The target is YtxJ, a bacillithiol system redox-active protein from Planctomycetota, and the binder is a nanobody of 113 residues.

Target sequence: MKHLQSLSDLDRALADPKGTVVLYKHSTQCGICDGAIDQIEQFLKDHPASAEFYYLDLLAHRDVSNEIAQRLGVKHESPQAIVLEGGKVAAVLNHRAIRVPALEKALHV

Starting nanobody: EVQLVESGGGVVQPGGSLRLSCVASRITYRLGIMAWYRQTPGNQRDWLATIFSLGITSYADSVKGRFTVSRDNAKNTVYLQMNSLRPEDTALYYCRDSSRDYWGQGTLVTVSS

This is the structural model for those sequences.
Amino acid sequence: MKHLQSLSDLDRALADPKGTVVLYKHSTQCGICDGAIDQIEQFLKDHPASAEFYYLDLLAHRDVSNEIAQRLGVKHESPQAIVLEGGKVAAVLNHRAIRVPALEKALHV
Amino acid sequence: EVQLVESGGGVVQPGGSLRLSCVASRITYRLGIMAWYRQTPGNQRDWLATIFSLGITSYADSVKGRFTVSRDNAKNTVYLQMNSLRPEDTALYYCRDSSRDYWGQGTLVTVSS
Repeated sequence: MKHLQSLSDLDRALADPKGTVVLYKHSTQCGICDGAIDQIEQFLKDHPASAEFYYLDLLAHRDVSNEIAQRLGVKHESPQAIVLEGGKVAAVLNHRAIRVPALEKALHV
Repeated sequence: EVQLVESGGGVVQPGGSLRLSCVASRITYRLGIMAWYRQTPGNQRDWLATIFSLGITSYADSVKGRFTVSRDNAKNTVYLQMNSLRPEDTALYYCRDSSRDYWGQGTLVTVSS
């Protein structure tokens, strides 16, 4: 799983219209976020080559989170997983919707 | 209040190894998403490695293949195994609970030629 730490990291994540990318926004202030990251980790263990996952630490990089919402036209939520296919939003999973079956459906596995 | 305490820093020759530890002060504390950073004077902290709750790891390109992060949840401890150390690895090394933005005080690593 790669990290989004800067606007340059975001530019690189969005620049390739080939392949599938997941942007995951993590916030530390509730048990929902702990559950969501556990589901993502389990998904990646089950399907290790399914997509390029980018982890965003919201507390450290709010500027990147704001830019994601603005550029993609997706209302900010936390936790949030945004699935991109060919550089376009294909699915958005928020809060308790971030679960292995939903990720499998969104990523066609 | 939880304290994160790094240890294991020291002076090592180029090519050497060190293992850093980061311990949470309370036994009831559940380690979150844990990360290692380092800082040289006059520079911002650089991210090095992250270990997620179920053990997935991620590394900065500058340390991939040389550094290994691991966790022992029973001991509330995260480790950074640093191999093939270079003079440019000289820095103050911090552990962080990224889930709560708690930082340790740091442990100094000096790689002298």

The site spans a helical stretch from Asp34 to Lys45, the strand residues His26, Tyr55 and Asp57, and loops that include the target's N-terminus. Numbering is sequential along each chain and follows no antibody scheme. All structures and binding outcomes here are computed by a model rather than measured.

At the start, the nanobody's CDR2 lies against the helix, with residues 53 to 56 making backbone hydrogen bonds to the target's Glu41. In CDR3, Arg96 forms a salt bridge with the target's Asp57. Each mutant is built on the best design so far and compared with it.

L54R, in CDR2, is predicted to be deleterious. The binder's Leu54 packs against the target's Asp38 and Glu41. Arginine keeps those contacts and adds a salt bridge to Asp38 and a hydrogen bond to Gln42, so the contacts do not explain the decline. The leucine stays.

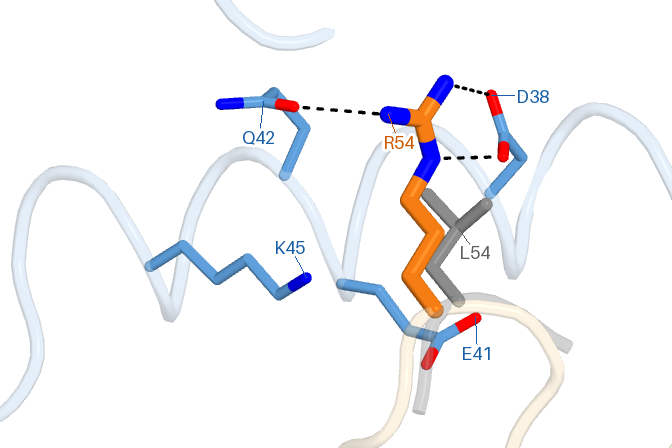
L54R beside the target's Asp38, Glu41, Gln42 and Lys45, with the old side chain gray, the new one orange and target residues blue. Only one of the repeated predictions is pictured each time, with dashes for its possible hydrogen bonds; the text goes by what most predictions agree on, which may be fewer bonds.

F52L+S53D+S58N, all in CDR2, sharply decreases predicted affinity, and the model cannot place the mutant reliably. The binder's Phe52 had covered the target's Met1, Ile37, Glu41 and Tyr55, while Ser53 and Ser58 hydrogen-bonded to Glu41 and Met1. Losing the ring or bringing an aspartate near an acidic helix could each be costly, but the effects cannot be separated.

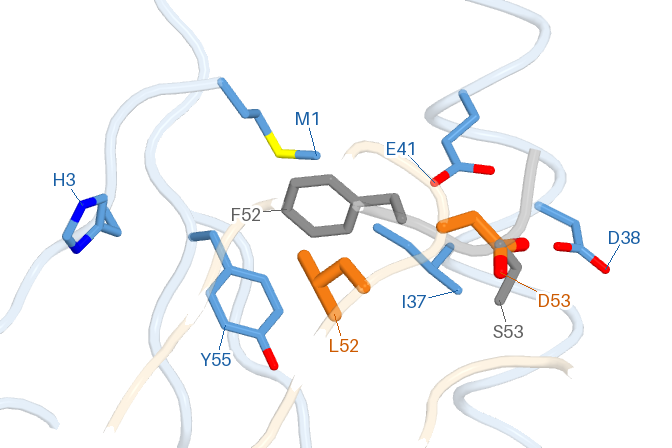
F52L and S53D with the target's Met1, His3, Ile37, Asp38, Glu41 and Tyr55.

I33V, in CDR1, comes out ahead in the prediction and is carried forward. Isoleucine rested on the target's His26 and Tyr55, whereas valine meets His26 and Ile37. The binder's Phe52 also reaches His3, and its Ser98 and Ser99 gain hydrogen bonds to Asp57 and His26. Removing one carbon may let the neighboring loops settle closer.

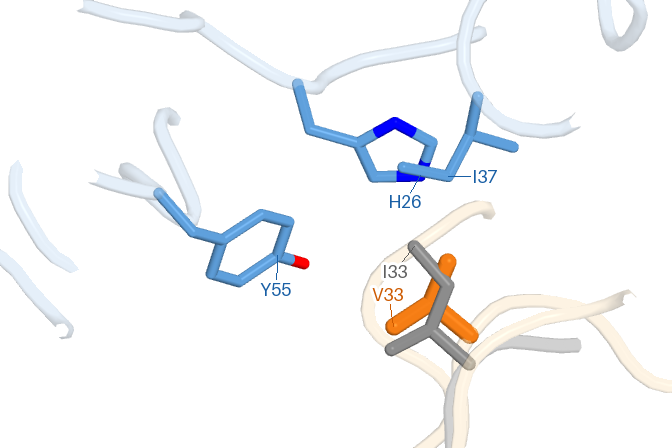
I33V with the target's His26, Ile37 and Tyr55.

F52Y+S53R+S98E is predicted to boost binding and becomes the best design so far. The binder's Tyr52 still packs on Met1, Ile37 and Glu41, and adds a hydrogen bond to the Met1 backbone. Arg53 brings a positive charge to the acidic helix, forming salt bridges with Asp34 and Asp38. In CDR3, Glu98 trades the serine's bond to Asp57 for bonds to the target's His26 and Tyr55, though its charge sits close to that aspartate.

The pose also shifts. The framework residues Arg45 and Trp47 make new contacts with the target's Lys2, His3 and Gln5, while some packing by the binder's Val33, Trp47 and Leu54 is lost. This mutant alone cannot show which substitution matters most.

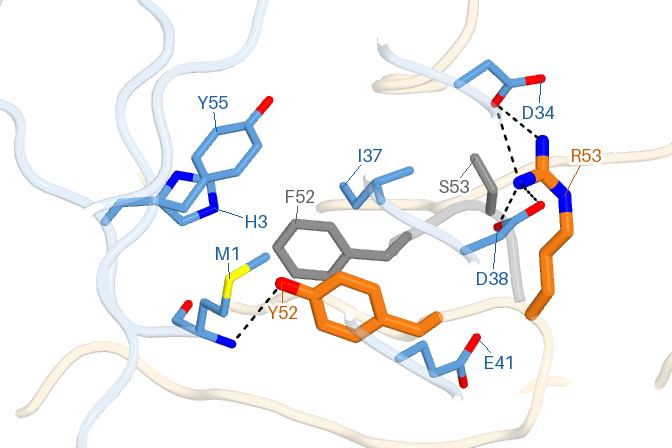
F52Y and S53R with the target's Met1, His3, Asp34, Ile37, Asp38, Glu41 and Tyr55.

R53Y is predicted to be strongly deleterious. Tyrosine keeps the backbone bond to the target's Glu41 but loses both salt bridges, and the binder's Ile56 loses its own backbone bond to Glu41. A neutral ring appears to be a poor replacement for a positive charge facing two aspartates, and Arg53 remains.

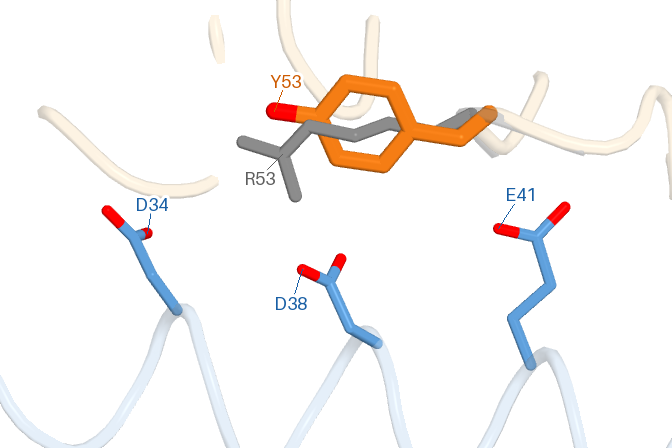
R53Y with the target's Asp34, Asp38 and Glu41.

S99A, in CDR3, is predicted to be neutral. The serine's hydrogen bond to the target's Asp34 gives way to packing on that residue and a backbone bond to His26. Meanwhile the binder's Glu98 exchanges its bonds to His26 and Tyr55 for one to His3, and Thr50 loses its bond to His3. Gains and losses seem to cancel, and the substitution is not kept.

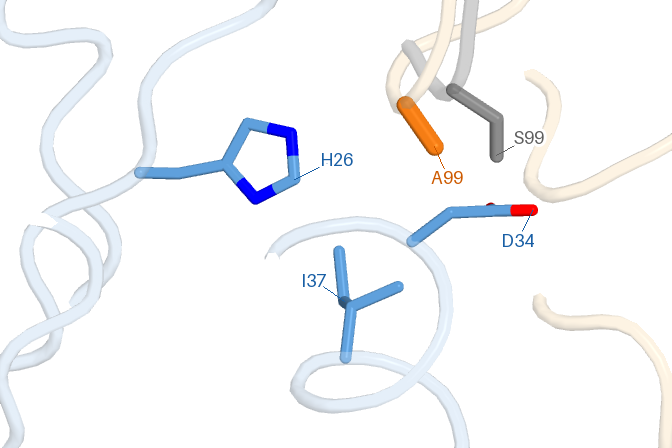
S99A with the target's His26, Asp34 and Ile37.

With Y52V+L54R+D101S, predicted affinity falls steeply and no dependable binding arrangement emerges. Valine is too short to replace the binder's Tyr52 across Met1, Ile37 and Glu41, and L54R was already unfavorable alone. Asp101, in CDR3, had contacted the target's Thr28 and Gln29. Any of the three could contribute.

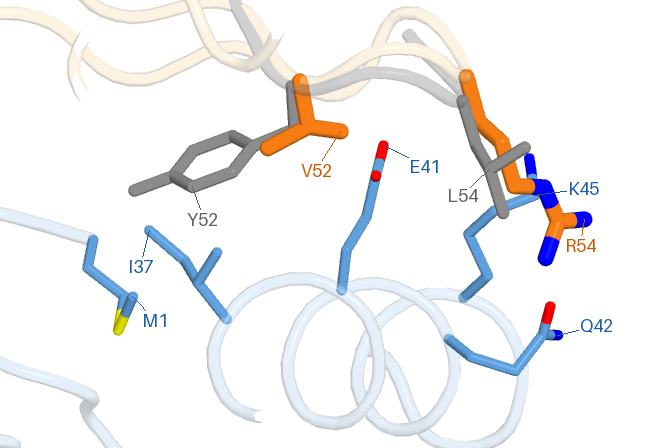
L54R and Y52V, laid onto the earlier design's pose, with the target's Met1, Ile37, Glu41, Gln42 and Lys45.

S99N+R100T, in CDR3, is predicted to be beneficial, and both substitutions are kept. Asn99 retains the hydrogen bond to the target's Asp34 and also packs against it, while position 100 only grazes Thr28 with either side chain. The binder's Arg53 gives up its bridge to Asp34 and its packing on Asp38, though the Asp38 bridge holds. Glu98 is no longer flagged as close to Asp57 at this step. A better fit at Asp34 may help, but neither substitution is tested alone.

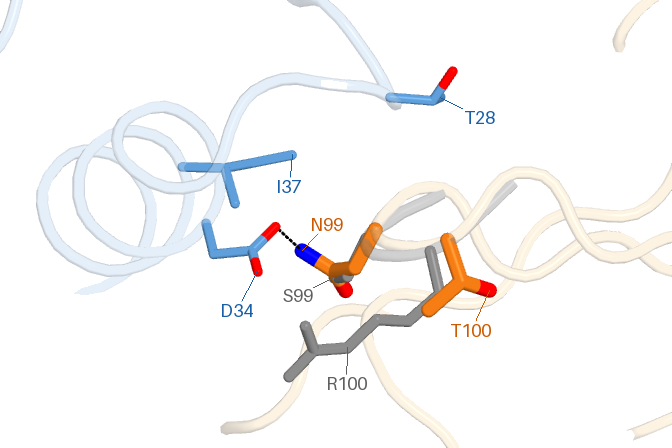
S99N and R100T with the target's Thr28, Asp34 and Ile37.

I56L, in CDR2, increases predicted affinity and is carried forward. Both residues pack against the target's Glu41, Leu44 and Lys45 and make a backbone bond to Glu41. With the contacts unchanged, one can only infer that leucine, which branches farther from the backbone, fits this patch better.

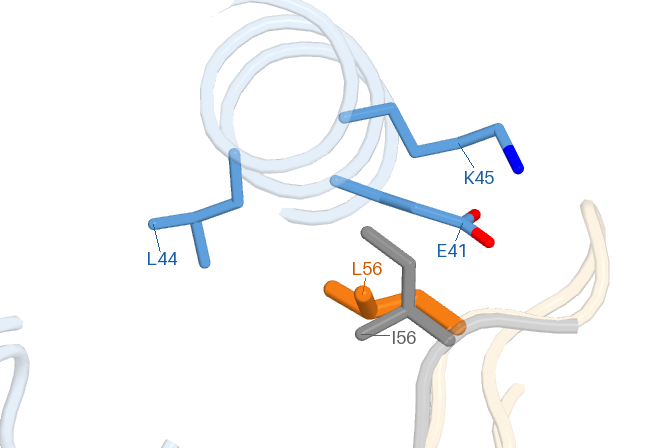
I56L with the target's Glu41, Leu44 and Lys45.

L54R+L56Q+D101I comes out far behind in the prediction. Arg54 bonds to the target's Gln42 but loses the leucine's packing, Gln56 no longer touches Leu44, and Ile101 meets Gln29 instead of Thr28. The binder's Arg53 and Asn99 gain bonds to Asp34 and His26, while its Asp61 loses a salt bridge to Lys2. Most strikingly, all four backbone bonds from residues 53 to 56 to Glu41 vanish, suggesting that CDR2 has come unseated.

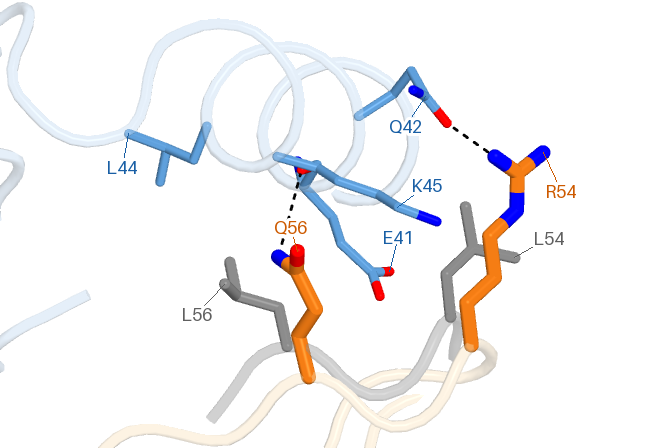
L54R and L56Q with the target's Glu41, Gln42, Leu44 and Lys45.

V33T+L56Y+N99G is predicted to diminish binding. The binder's Thr33 and Tyr56 keep the partners of the residues they replace, although threonine puts a polar group beside the hydrophobic Ile37. Gly99 loses the hydrogen bond and packing at the target's Asp34. That is the most visible loss, but it need not be the only cause.

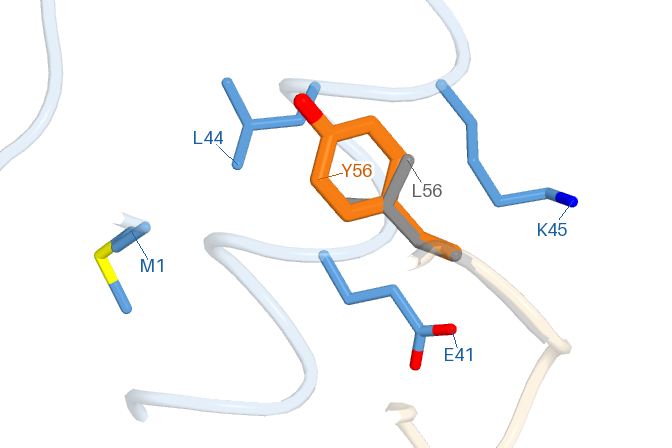
L56Y with the target's Met1, Glu41, Leu44 and Lys45.

For Y52E+L56I+N99D, predicted affinity drops heavily and the modelled placement is unreliable. L56I undoes an earlier gain. The other two substitutions put negative charges where the binder faced the target's Glu41 and Asp34, and Y52E also removes the ring. Repulsion and lost packing are both plausible.

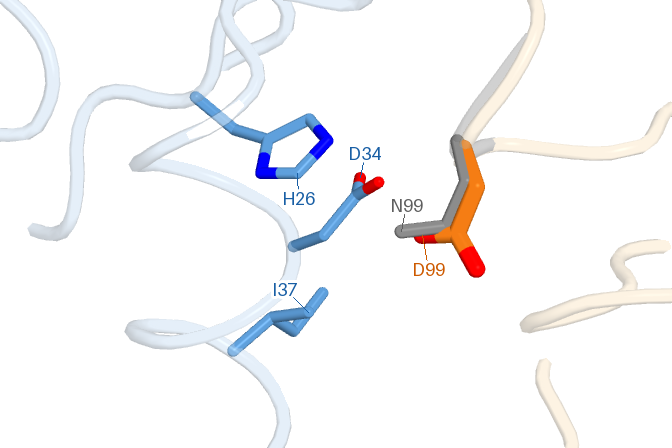
N99D, laid onto the earlier design's pose, with the target's His26, Asp34 and Ile37.

Y52K+E98D is predicted to be highly deleterious, again without a trustworthy complex. Lysine might complement the target's Glu41, but it lacks a flat ring to cover Met1 and Ile37. The shorter Asp98 may fail to reach the target's Tyr55 while keeping a negative charge near Asp57. Their separate costs are unknown.

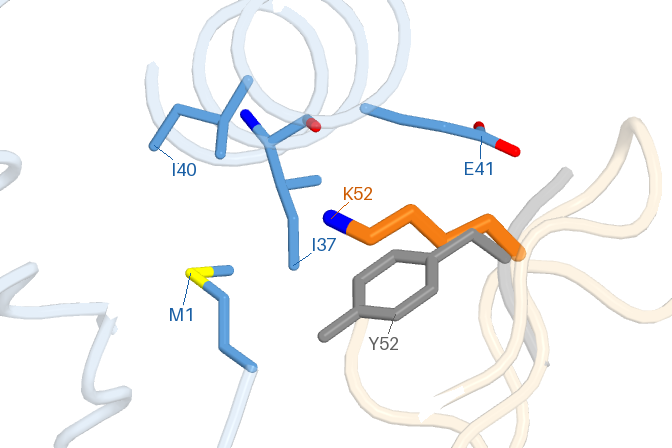
Y52K, laid onto the earlier design's pose, with the target's Met1, Ile37, Ile40 and Glu41.

R96F, in CDR3, is predicted to diminish binding severely, and the model finds no convincing way to dock it. Phenylalanine cannot reproduce the salt bridge with the target's Asp57. Since nothing else is changed, that charge pair is probably an anchor.

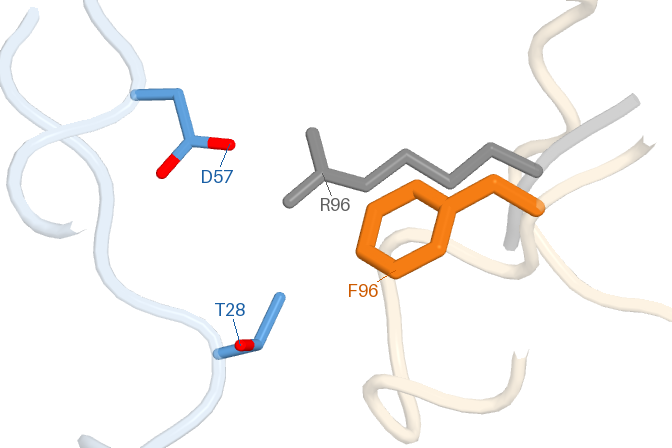
R96F with the target's Thr28 and Asp57.

S58G, in CDR2, leaves predicted affinity about the same and is not adopted. The serine packs on the target's Met1 and bonds to its backbone, whereas glycine hardly reaches it. These contacts appear dispensable.

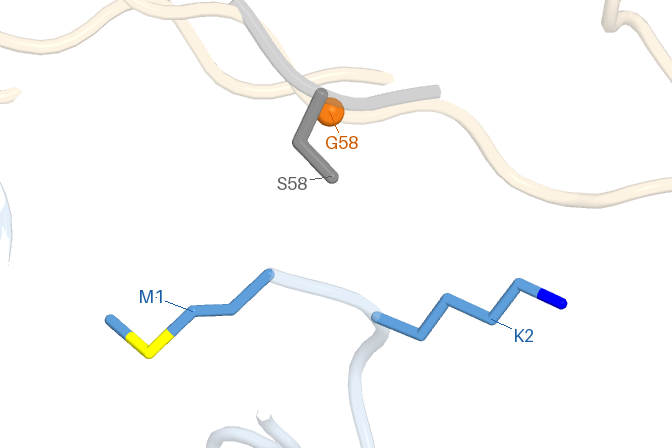
S58G with the target's Met1 and Lys2.

S58D is predicted to be strongly deleterious. Aspartate keeps both of the serine's contacts with the target's Met1, so they offer no explanation. Given that glycine is tolerated, the added charge or bulk is the likelier problem.

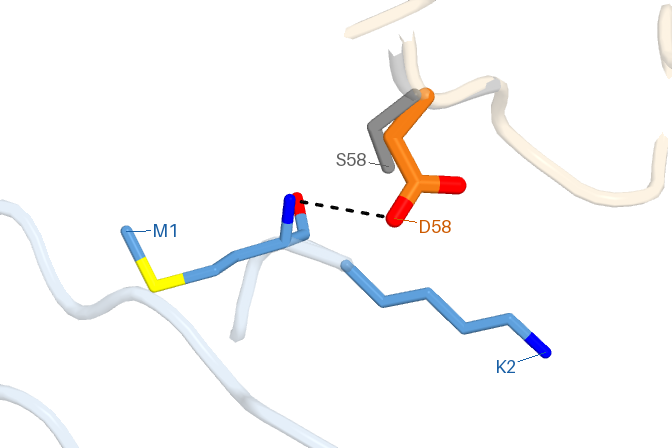
S58D with the target's Met1 and Lys2.

N99K greatly decreases predicted affinity. Lysine replaces the asparagine's hydrogen bond to the target's Asp34 with a salt bridge, and the binder's Arg53 regains its bridge to the same residue. The contacts look favorable and do not account for the result. Serine, alanine and asparagine all work here, so lysine may be too long, or may crowd positive charge beside Arg53.

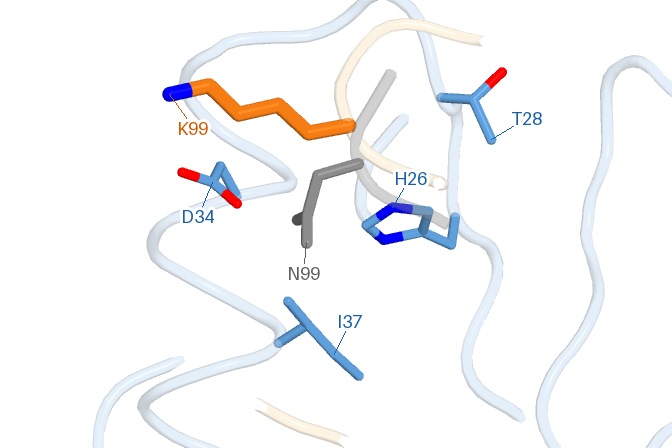
N99K with the target's His26, Thr28, Asp34 and Ile37.

Y52F comes out far behind in the prediction. Phenylalanine preserves the packing on the target's Met1, Ile37 and Glu41 but cannot bond to the Met1 backbone. The binder's Arg45 and Trp47 also lose the contacts with Lys2, His3 and Gln5 that arrived together with Tyr52. This single substitution isolates the hydroxyl, which seems to hold the target's N-terminal segment against the framework.

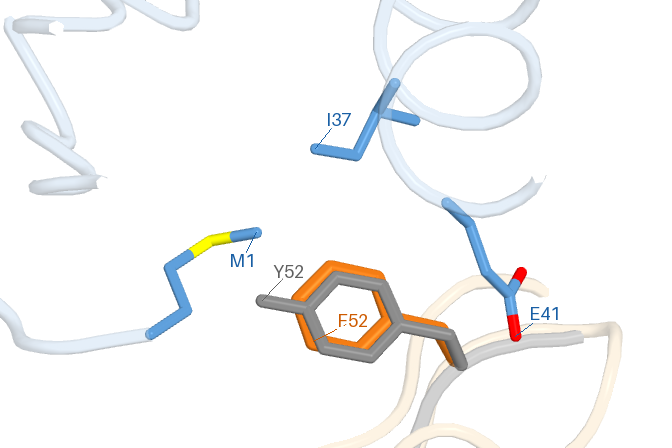
Y52F with the target's Met1, Ile37 and Glu41.

The best design overall carries I33V+F52Y+S53R+I56L+S98E+S99N+R100T. It is predicted to bind far better than the starting nanobody, and the model is confident in its interface.

Final nanobody: EVQLVESGGGVVQPGGSLRLSCVASRITYRLGVMAWYRQTPGNQRDWLATIYRLGLTSYADSVKGRFTVSRDNAKNTVYLQMNSLRPEDTALYYCRDENTDYWGQGTLVTVSS

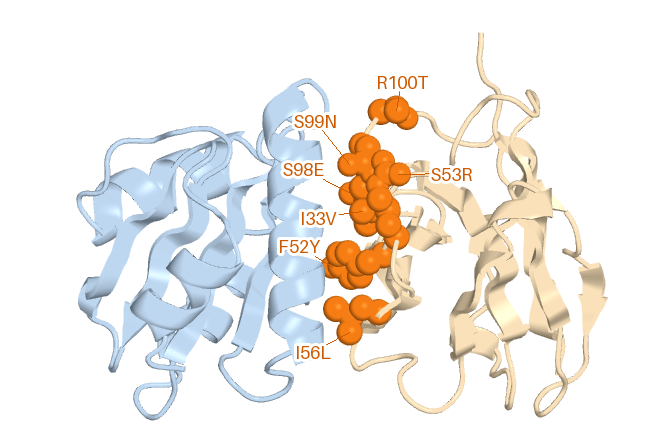
The whole final complex, with the target pale blue, the binder pale orange and the side chains that differ from the start as orange spheres.

For this target, the predictions favor a CDR2 whose backbone stays bonded to Glu41. Binder position 52 does best with tyrosine, its ring over Met1 and Ile37 and its hydroxyl available to the Met1 backbone. Arginines at 53 and 96 answer the target's Asp38 and Asp57, and leucines at 54 and 56 pack along the helix. Valine is preferred at 33, beside Ile37, and a compact, uncharged residue at 99, beside Asp34. Glu98 and Thr100 belong to the best design, but their individual value is unresolved.

The predictions argue against replacing Tyr52 or either of those arginines, and against arginine at 54, aspartate at 58 or lysine at 99. An extra salt bridge does not by itself mean better predicted binding, even on this acidic surface.